Nanobody variants against clostridial HPr

The target was the phosphocarrier protein HPr from Clostridia, a small protein of the bacterial sugar phosphotransferase system. The site spanned a helical face and the neighbouring strands and loops.

Target sequence: MTETINVANIDKVHKNPIAELVQTACQFESHIDISSEGKNINAKSLMGIMAFGLRDGMSVTISAEGNDADKAVETIKKFLIGE

Starting nanobody (VHH) sequence: QVQLVESGGGLVQAGGSLRLSCAASGFTYSDYAMRWYRQAPGKEREWVAAILSGIPLTYYADSVKGRFTISRDNAKNTVYLQMNSLKPEDTAVYYCNVLKIIDPYSDEDYWGQGTQVTVSA

This is the structural model for those sequences.
Amino acid sequence: MTETINVANIDKVHKNPIAELVQTACQFESHIDISSEGKNINAKSLMGIMAFGLRDGMSVTISAEGNDADKAVETIKKFLIGE
Amino acid sequence: QVQLVESGGGLVQAGGSLRLSCAASGFTYSDYAMRWYRQAPGKEREWVAAILSGIPLTYYADSVKGRFTISRDNAKNTVYLQMNSLKPEDTAVYYCNVLKIIDPYSDEDYWGQGTQVTVSA
């Protein structure tokens, strides 16, 4: 399952977006990657997310593989677009 | 090889408490999360709580916040789930899970066999 989105309102909607993204990703059984401009990281890795450099306007591709992949991609998409 | 053994399940009346344990063996990775999931009859398995290694961060599903507490005893390599103010809707098989973060690109997870929790009205 794969979707591409533009990051929006990341700091406006989330108090601690890096920690909250990792927490959100860790709820899912599926493996979750996010990628942008040649960087690809595991969304469940705190160190990976810290190094990724999330910011508004960034084009990010979300991919997941596993039993709950559809729910995982949808949830991470909503997080990253500020919903 | 990672092995997970859950214990502490049983039958309890609504409003009561149970403490689940998950004894882990066979892993040496320093970057991991220990998670609890549950599956009620006829429902999909759902996440309940998580605790990360190396950083004392704990997370809970909204449905259990304030009632459940996850904790870890590193000396015993055991994670616990303290369940208070239990409700009939908490009835499920509870599964322990270890998620190993191998590097920023890869992970592995492992499941216990589950322990039954039944909350009677």

Residues were numbered sequentially along each chain, without an antibody scheme. All structures and binding changes were computed predictions, and none was measured at the bench.

In the starting model, the binder's R35 and several framework residues met the target stretch from C26 to E29. CDR2 lay against target Q23 and L46, and CDR3 ran along target N40 to S45. Each variant was built on the best design so far, called the baseline, and compared with it.

1. The first swap was S to H at position 106 in CDR3, where the serine had only grazed target H31 and N42. With histidine installed, the nanobody was predicted to be an inferior binder. It could not be placed reliably on the target, so no contacts explained the loss, though the ring may have been too bulky for that spot. The starting design remained the baseline.

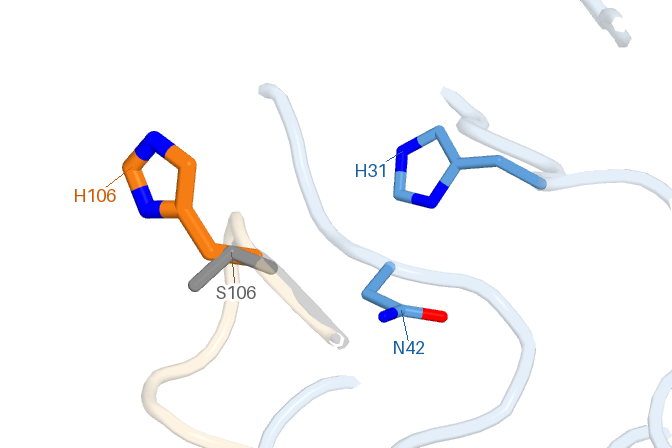
S to H at position 106 near target H31 and N42, with the old side chain gray, the new one orange and target residues blue. Throughout, dashed lines are the polar contacts of just the one model drawn; the text counts only contacts that most of the models share.

2. This variant carried M to F at position 34, a CDR1 residue with no consistent target contact. The variant roughly kept its predicted affinity. The phenylalanine did not engage the target either, which probably explained the lack of change, and the swap was not adopted.

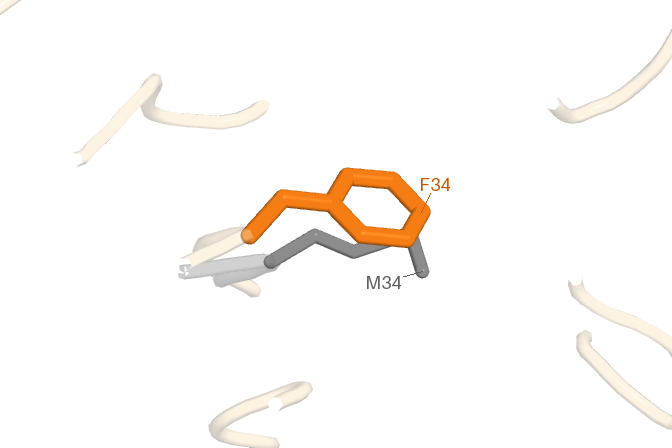
M to F at position 34, with no target residue close enough to be drawn.

3. The swap was L to N at position 57 in CDR2, where the leucine had no lasting contact with the target. Adding it was expected to make binding tighter. The asparagine made no steady contact itself, but binder L52 now packed against target V22 and C26, and binder I55 reached target A19. The polar replacement may have let CDR2 settle closer to the helix. This variant became the baseline.

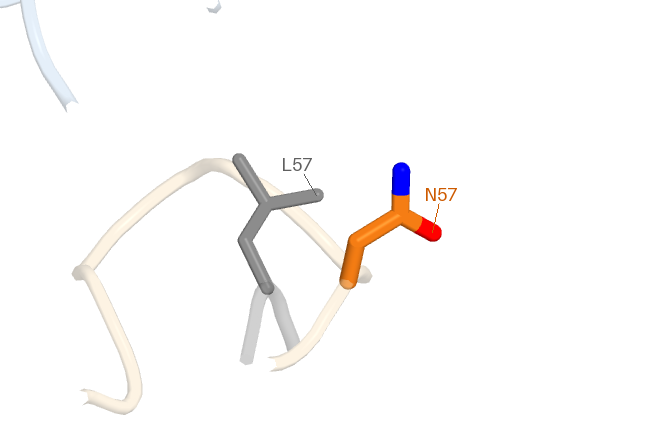
L to N at position 57, with no target residue within drawing range.

4. Next came P to E at position 104 in CDR3, whose backbone was hydrogen-bonded to that of target N42. The variant was predicted to retain about the affinity of the baseline. Glutamate preserved the bond and also rested against target G48. A bond between backbones presumably depended little on this side chain, and the extra contact brought no evident benefit. Proline stayed.

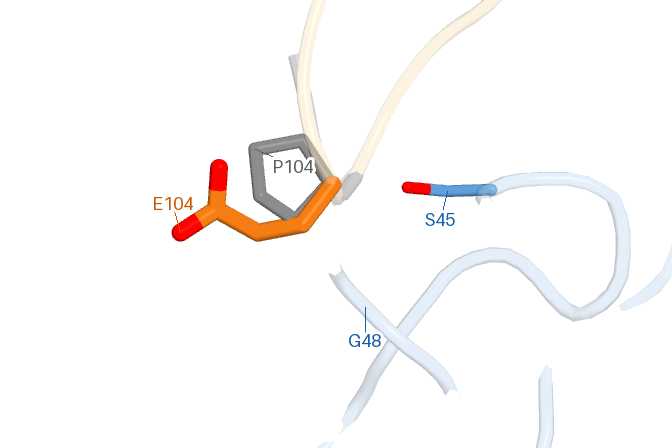
P to E at position 104, shown with target S45 and G48.

5. This variant combined R to K at position 35, I to A at position 55 and L to F at position 99. Binder R35 had hydrogen-bonded to the backbone of target C26 and F28, despite the nearby positive charge of target K44. Binder I55 had touched target A19 and L46, and binder L99 had lain against target K44. With these swaps installed, the nanobody was modelled as a far inferior binder, and no dependable pose emerged. Lysine may have failed to reproduce arginine's hydrogen bonds, but the effects of the swaps could not be separated. None was kept.

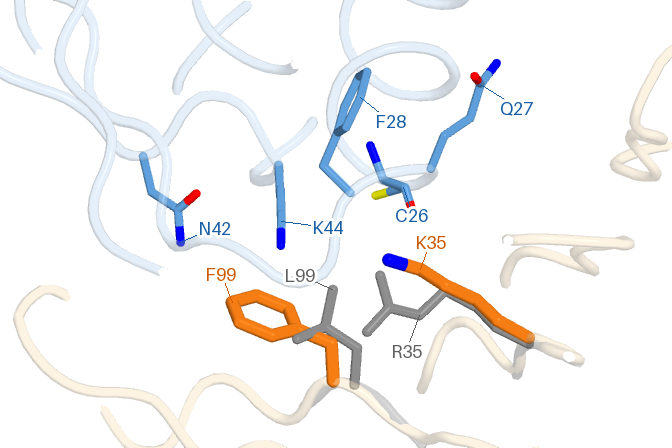
R to K at position 35 and L to F at position 99, laid onto the earlier design's pose beside target C26, Q27, F28, N42 and K44.

6. The swap was I to V at position 55, the CDR2 residue resting on target A19 and L46. The variant lost predicted affinity. Valine only brushed target L46 and no longer packed against A19. Being one carbon smaller, it probably lacked the reach to bridge these hydrophobic residues. Isoleucine was retained.

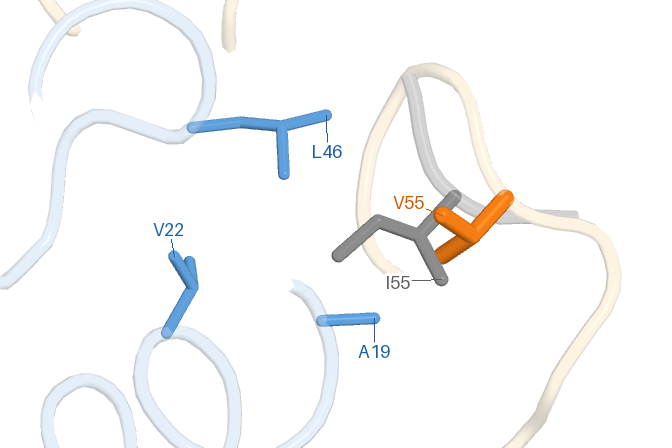
I to V at position 55 among target A19, V22 and L46.

7. Here I to V at position 55 was joined by Y to L at position 59 and I to S at position 101. In the baseline, these residues had touched target A19 and L46, target Q23, and target K44 and S45, respectively. Adding the swaps was expected to make binding far weaker. The binder's placement became too uncertain to read contacts from. Shrinking side chains in both CDR2 and CDR3 plausibly removed more packing than the valine alone had, although the shares of positions 59 and 101 were unknown. The baseline stood.

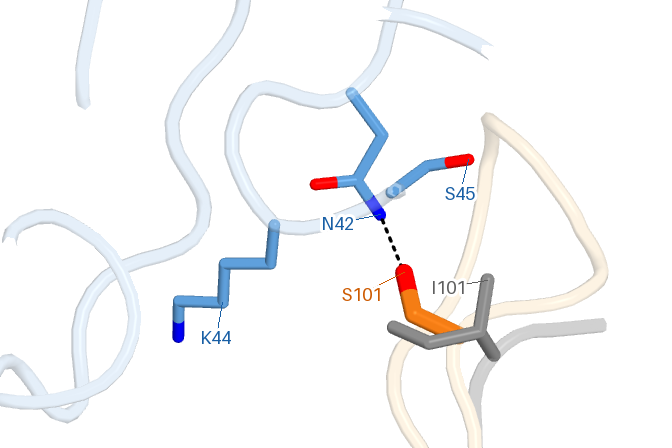
I to S at position 101 beside target N42, K44 and S45.

8. This variant had L to F at position 52 in CDR2, where leucine sat against target V22, Q23 and C26. It was predicted to lose affinity for the target. Phenylalanine still met target Q23 and C26 but gave up V22. Elsewhere, binder Y59 gained a hydrogen bond to target Q23 and binder L99 reached target C26, without making up the difference. The flat ring may have fitted the helix surface less well than a branched chain. The swap was dropped.

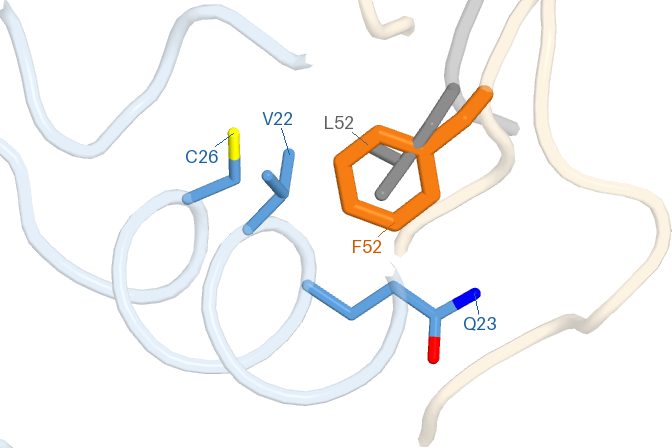
L to F at position 52 facing target V22, Q23 and C26.

9. The swap was G to L at position 54 in CDR2, where glycine had made only glancing contact with target L46. With leucine installed, the nanobody was predicted to be a far superior binder. The new side chain packed directly against target L46. Binder I55 also picked up target Q23, while binder L52 let go of target V22. The likely benefit was burial of a hydrophobic surface that glycine had no side chain to cover. This variant became the baseline.

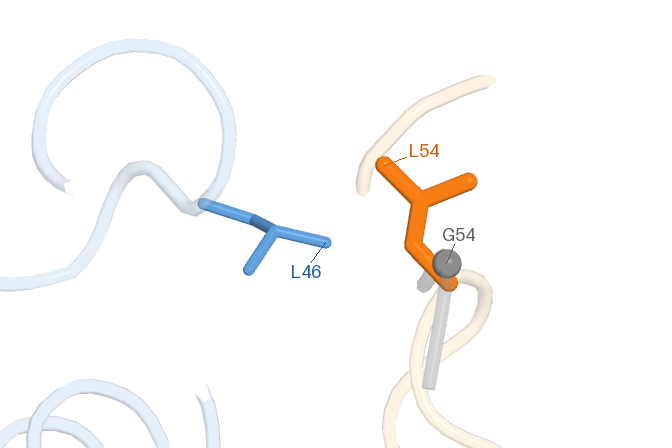
G to L at position 54 next to target L46.

10. This variant combined L to H at position 52, I to L at position 55 and P to V at position 104. Binder L52 had touched target C26, binder I55 had covered target A19, V22, Q23 and L46, and binder P104 had made the backbone bond to target N42. The variant lost affinity in the prediction. Histidine merely skimmed target V22, Q23 and C26, while the leucine at 55 kept all of isoleucine's partners. Valine held the backbone bond and added target M47 and G48, but binder Y105 came away from target I41. Looser packing by the more polar histidine was one possible cause, though it was not isolated. The swaps were discarded.

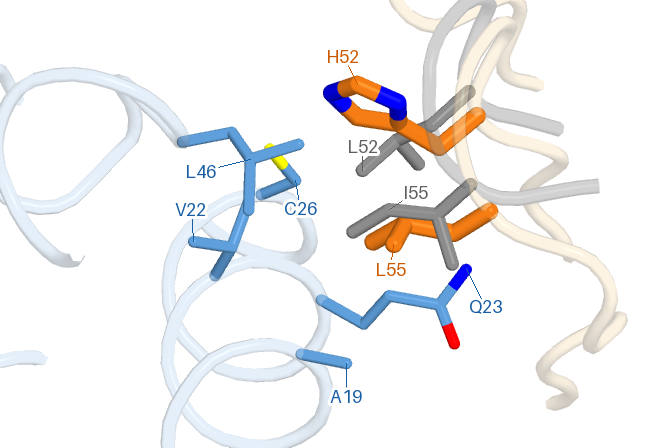
I to L at position 55 and L to H at position 52, with target A19, V22, Q23, C26 and L46.

11. Next was K to L at position 100, a CDR3 residue with no regular partner on the target. Adding it was expected to leave binding about the same. Leucine found no partner either, so the lost charge apparently mattered little to the interface. The baseline was unchanged.

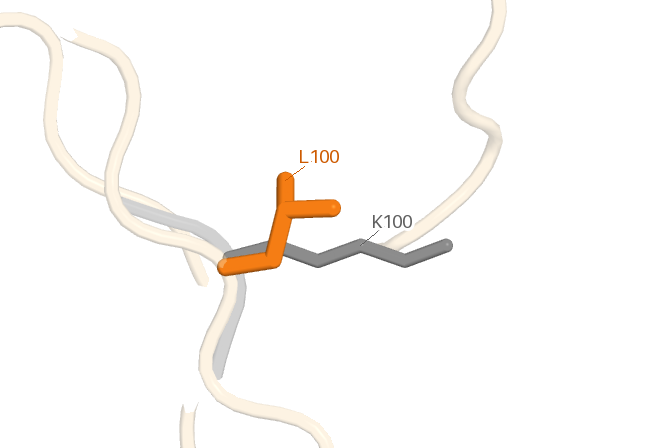
K to L at position 100, with no target residue near enough to show.

12. This variant brought together M to F at position 34, T to A at position 58 in CDR2 and K to L at position 100. None of the old residues had held a steady target contact. The variant was predicted to gain affinity. The new residues made no steady contacts either, but binder N57 gained a backbone hydrogen bond to target Q23. The swaps at 34 and 100 had each been neutral alone, the former on an earlier baseline. Alanine at 58 may therefore have adjusted its neighbour, or the swaps may have acted jointly. All three were carried into the new baseline.

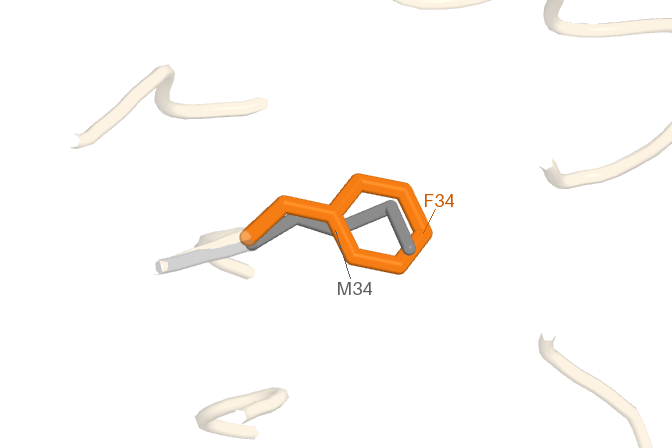
M to F at position 34 in the combined variant, with no target residue close enough to appear.

13. The swap was D to S at position 31 in CDR1, where aspartate had lightly touched target L46. With serine installed, the nanobody was modelled as a roughly equivalent binder. Serine had no persistent target contact, which suggested that the original touch had contributed little. Aspartate stayed.

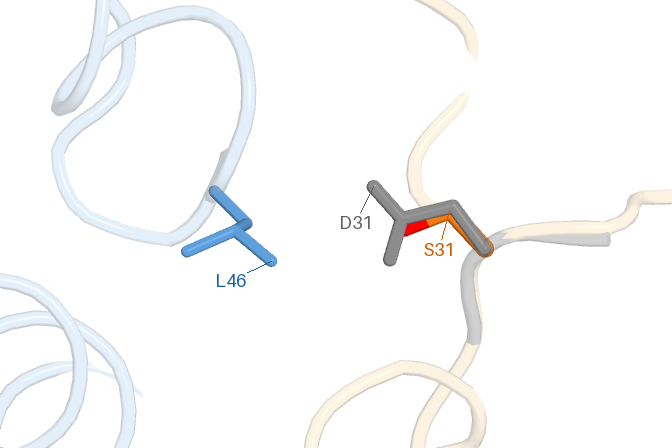
D to S at position 31 near target L46.

14. This variant carried L to Q at position 99 in CDR3, where leucine lay against target K44. The variant lost computed affinity. Glutamine still packed against the same lysine, so the contacts alone did not explain the result. Lysine has a long hydrocarbon stem, which a nonpolar leucine may have suited better than an amide. The swap was not kept.

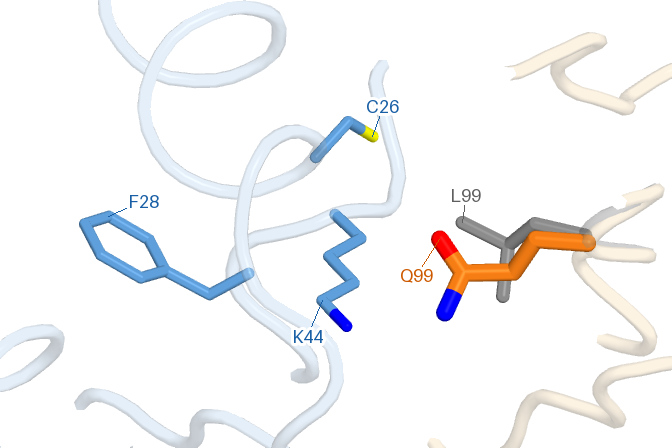
L to Q at position 99 among target C26, F28 and K44.

15. The swap was L to F at position 99, again replacing the leucine that met target K44. Adding it was expected to make binding far weaker. Phenylalanine kept that contact, binder D31 gained a hydrogen bond to target S45, and binder L52 regained target V22. Binder Y105 shifted from target I41 to N40. These scattered changes suggested that the larger ring had pushed the binder into a less favorable fit. Leucine was retained.

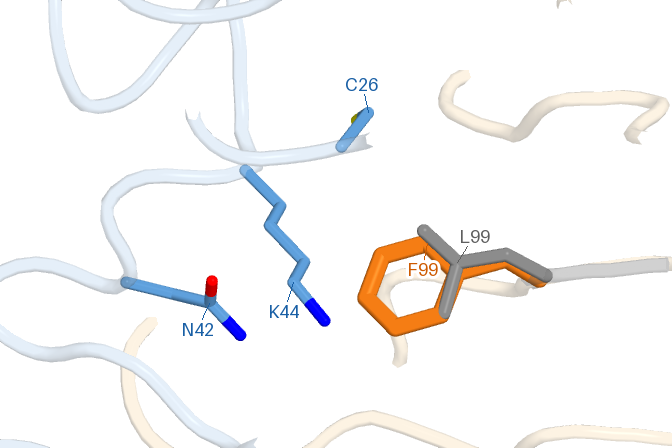
L to F at position 99 beside target C26, N42 and K44.

16. This variant combined D to E at position 31, L to F at position 99 and I to L at position 101. Binder D31 had grazed target L46, binder L99 had met target K44, and binder I101 had rested on target K44 and S45. The variant was predicted to lose affinity for the target. Glutamate hydrogen-bonded to target S45 and the backbone of L46, and packed against S45 and M47. Phenylalanine stayed on target K44, the leucine at 101 added target N42, and binder Y105 gained target N40. The loss was smaller than with phenylalanine alone, so the other swaps may have partly compensated, though neither could be credited separately. The baseline stood.

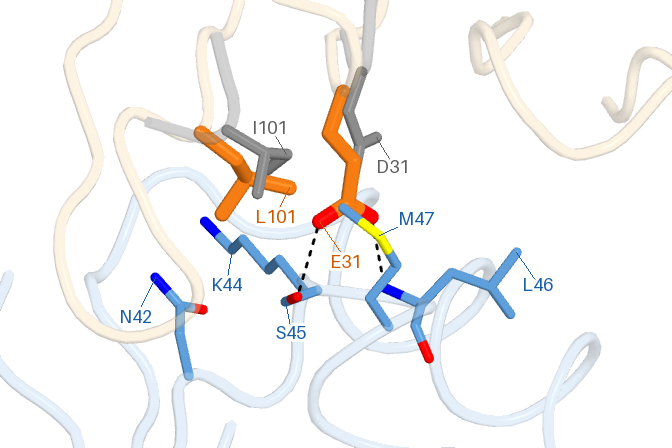
I to L at position 101 and D to E at position 31, with target N42, K44, S45, L46 and M47.

The best design was variant 12, which had a confidently modelled interface and was predicted to bind far better than the start. It carried M to F at position 34, G to L at position 54, L to N at position 57, T to A at position 58 and K to L at position 100.

Final sequence: QVQLVESGGGLVQAGGSLRLSCAASGFTYSDYAFRWYRQAPGKEREWVAAILSLIPNAYYADSVKGRFTISRDNAKNTVYLQMNSLKPEDTAVYYCNVLLIIDPYSDEDYWGQGTQVTVSA

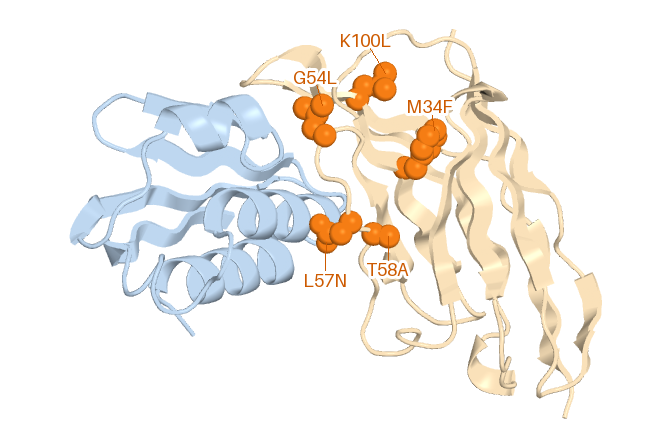
The whole final complex, with the target pale blue, the binder pale orange and the side chains that differ from the start as orange spheres.

Against this target, the predictions favored branched hydrophobic side chains in CDR2: leucine at 54 on target L46, isoleucine at 55 across target A19, V22, Q23 and L46, and leucine at 52 on target C26. Beside them, binder N57 and Y59 supplied hydrogen bonds to target Q23. In CDR3, leucine at 99 was preferred against target K44, with binder I101 alongside on target K44 and S45 and binder Y105 on target I41. Target N42 was held by binder D107 and the backbone at position 104, which tolerated glutamate.

The rest of the modelled interface came from binder R35 and Y37 bonding to the target backbone from C26 to F28, binder R45 forming a salt bridge with target E29, and binder W47 and W111 covering target Q27 and E29. None of these was varied alone, so their value was inferred from contacts.

The predictions disfavored phenylalanine at 52 or 99, glutamine at 99, the shorter valine at 55 and histidine at 106. Extra contacts alone did not ensure better predicted binding. The favored binder covered target L46 and the neighbouring helix with aliphatic side chains of fitting size, helped by swaps just outside the direct contacts.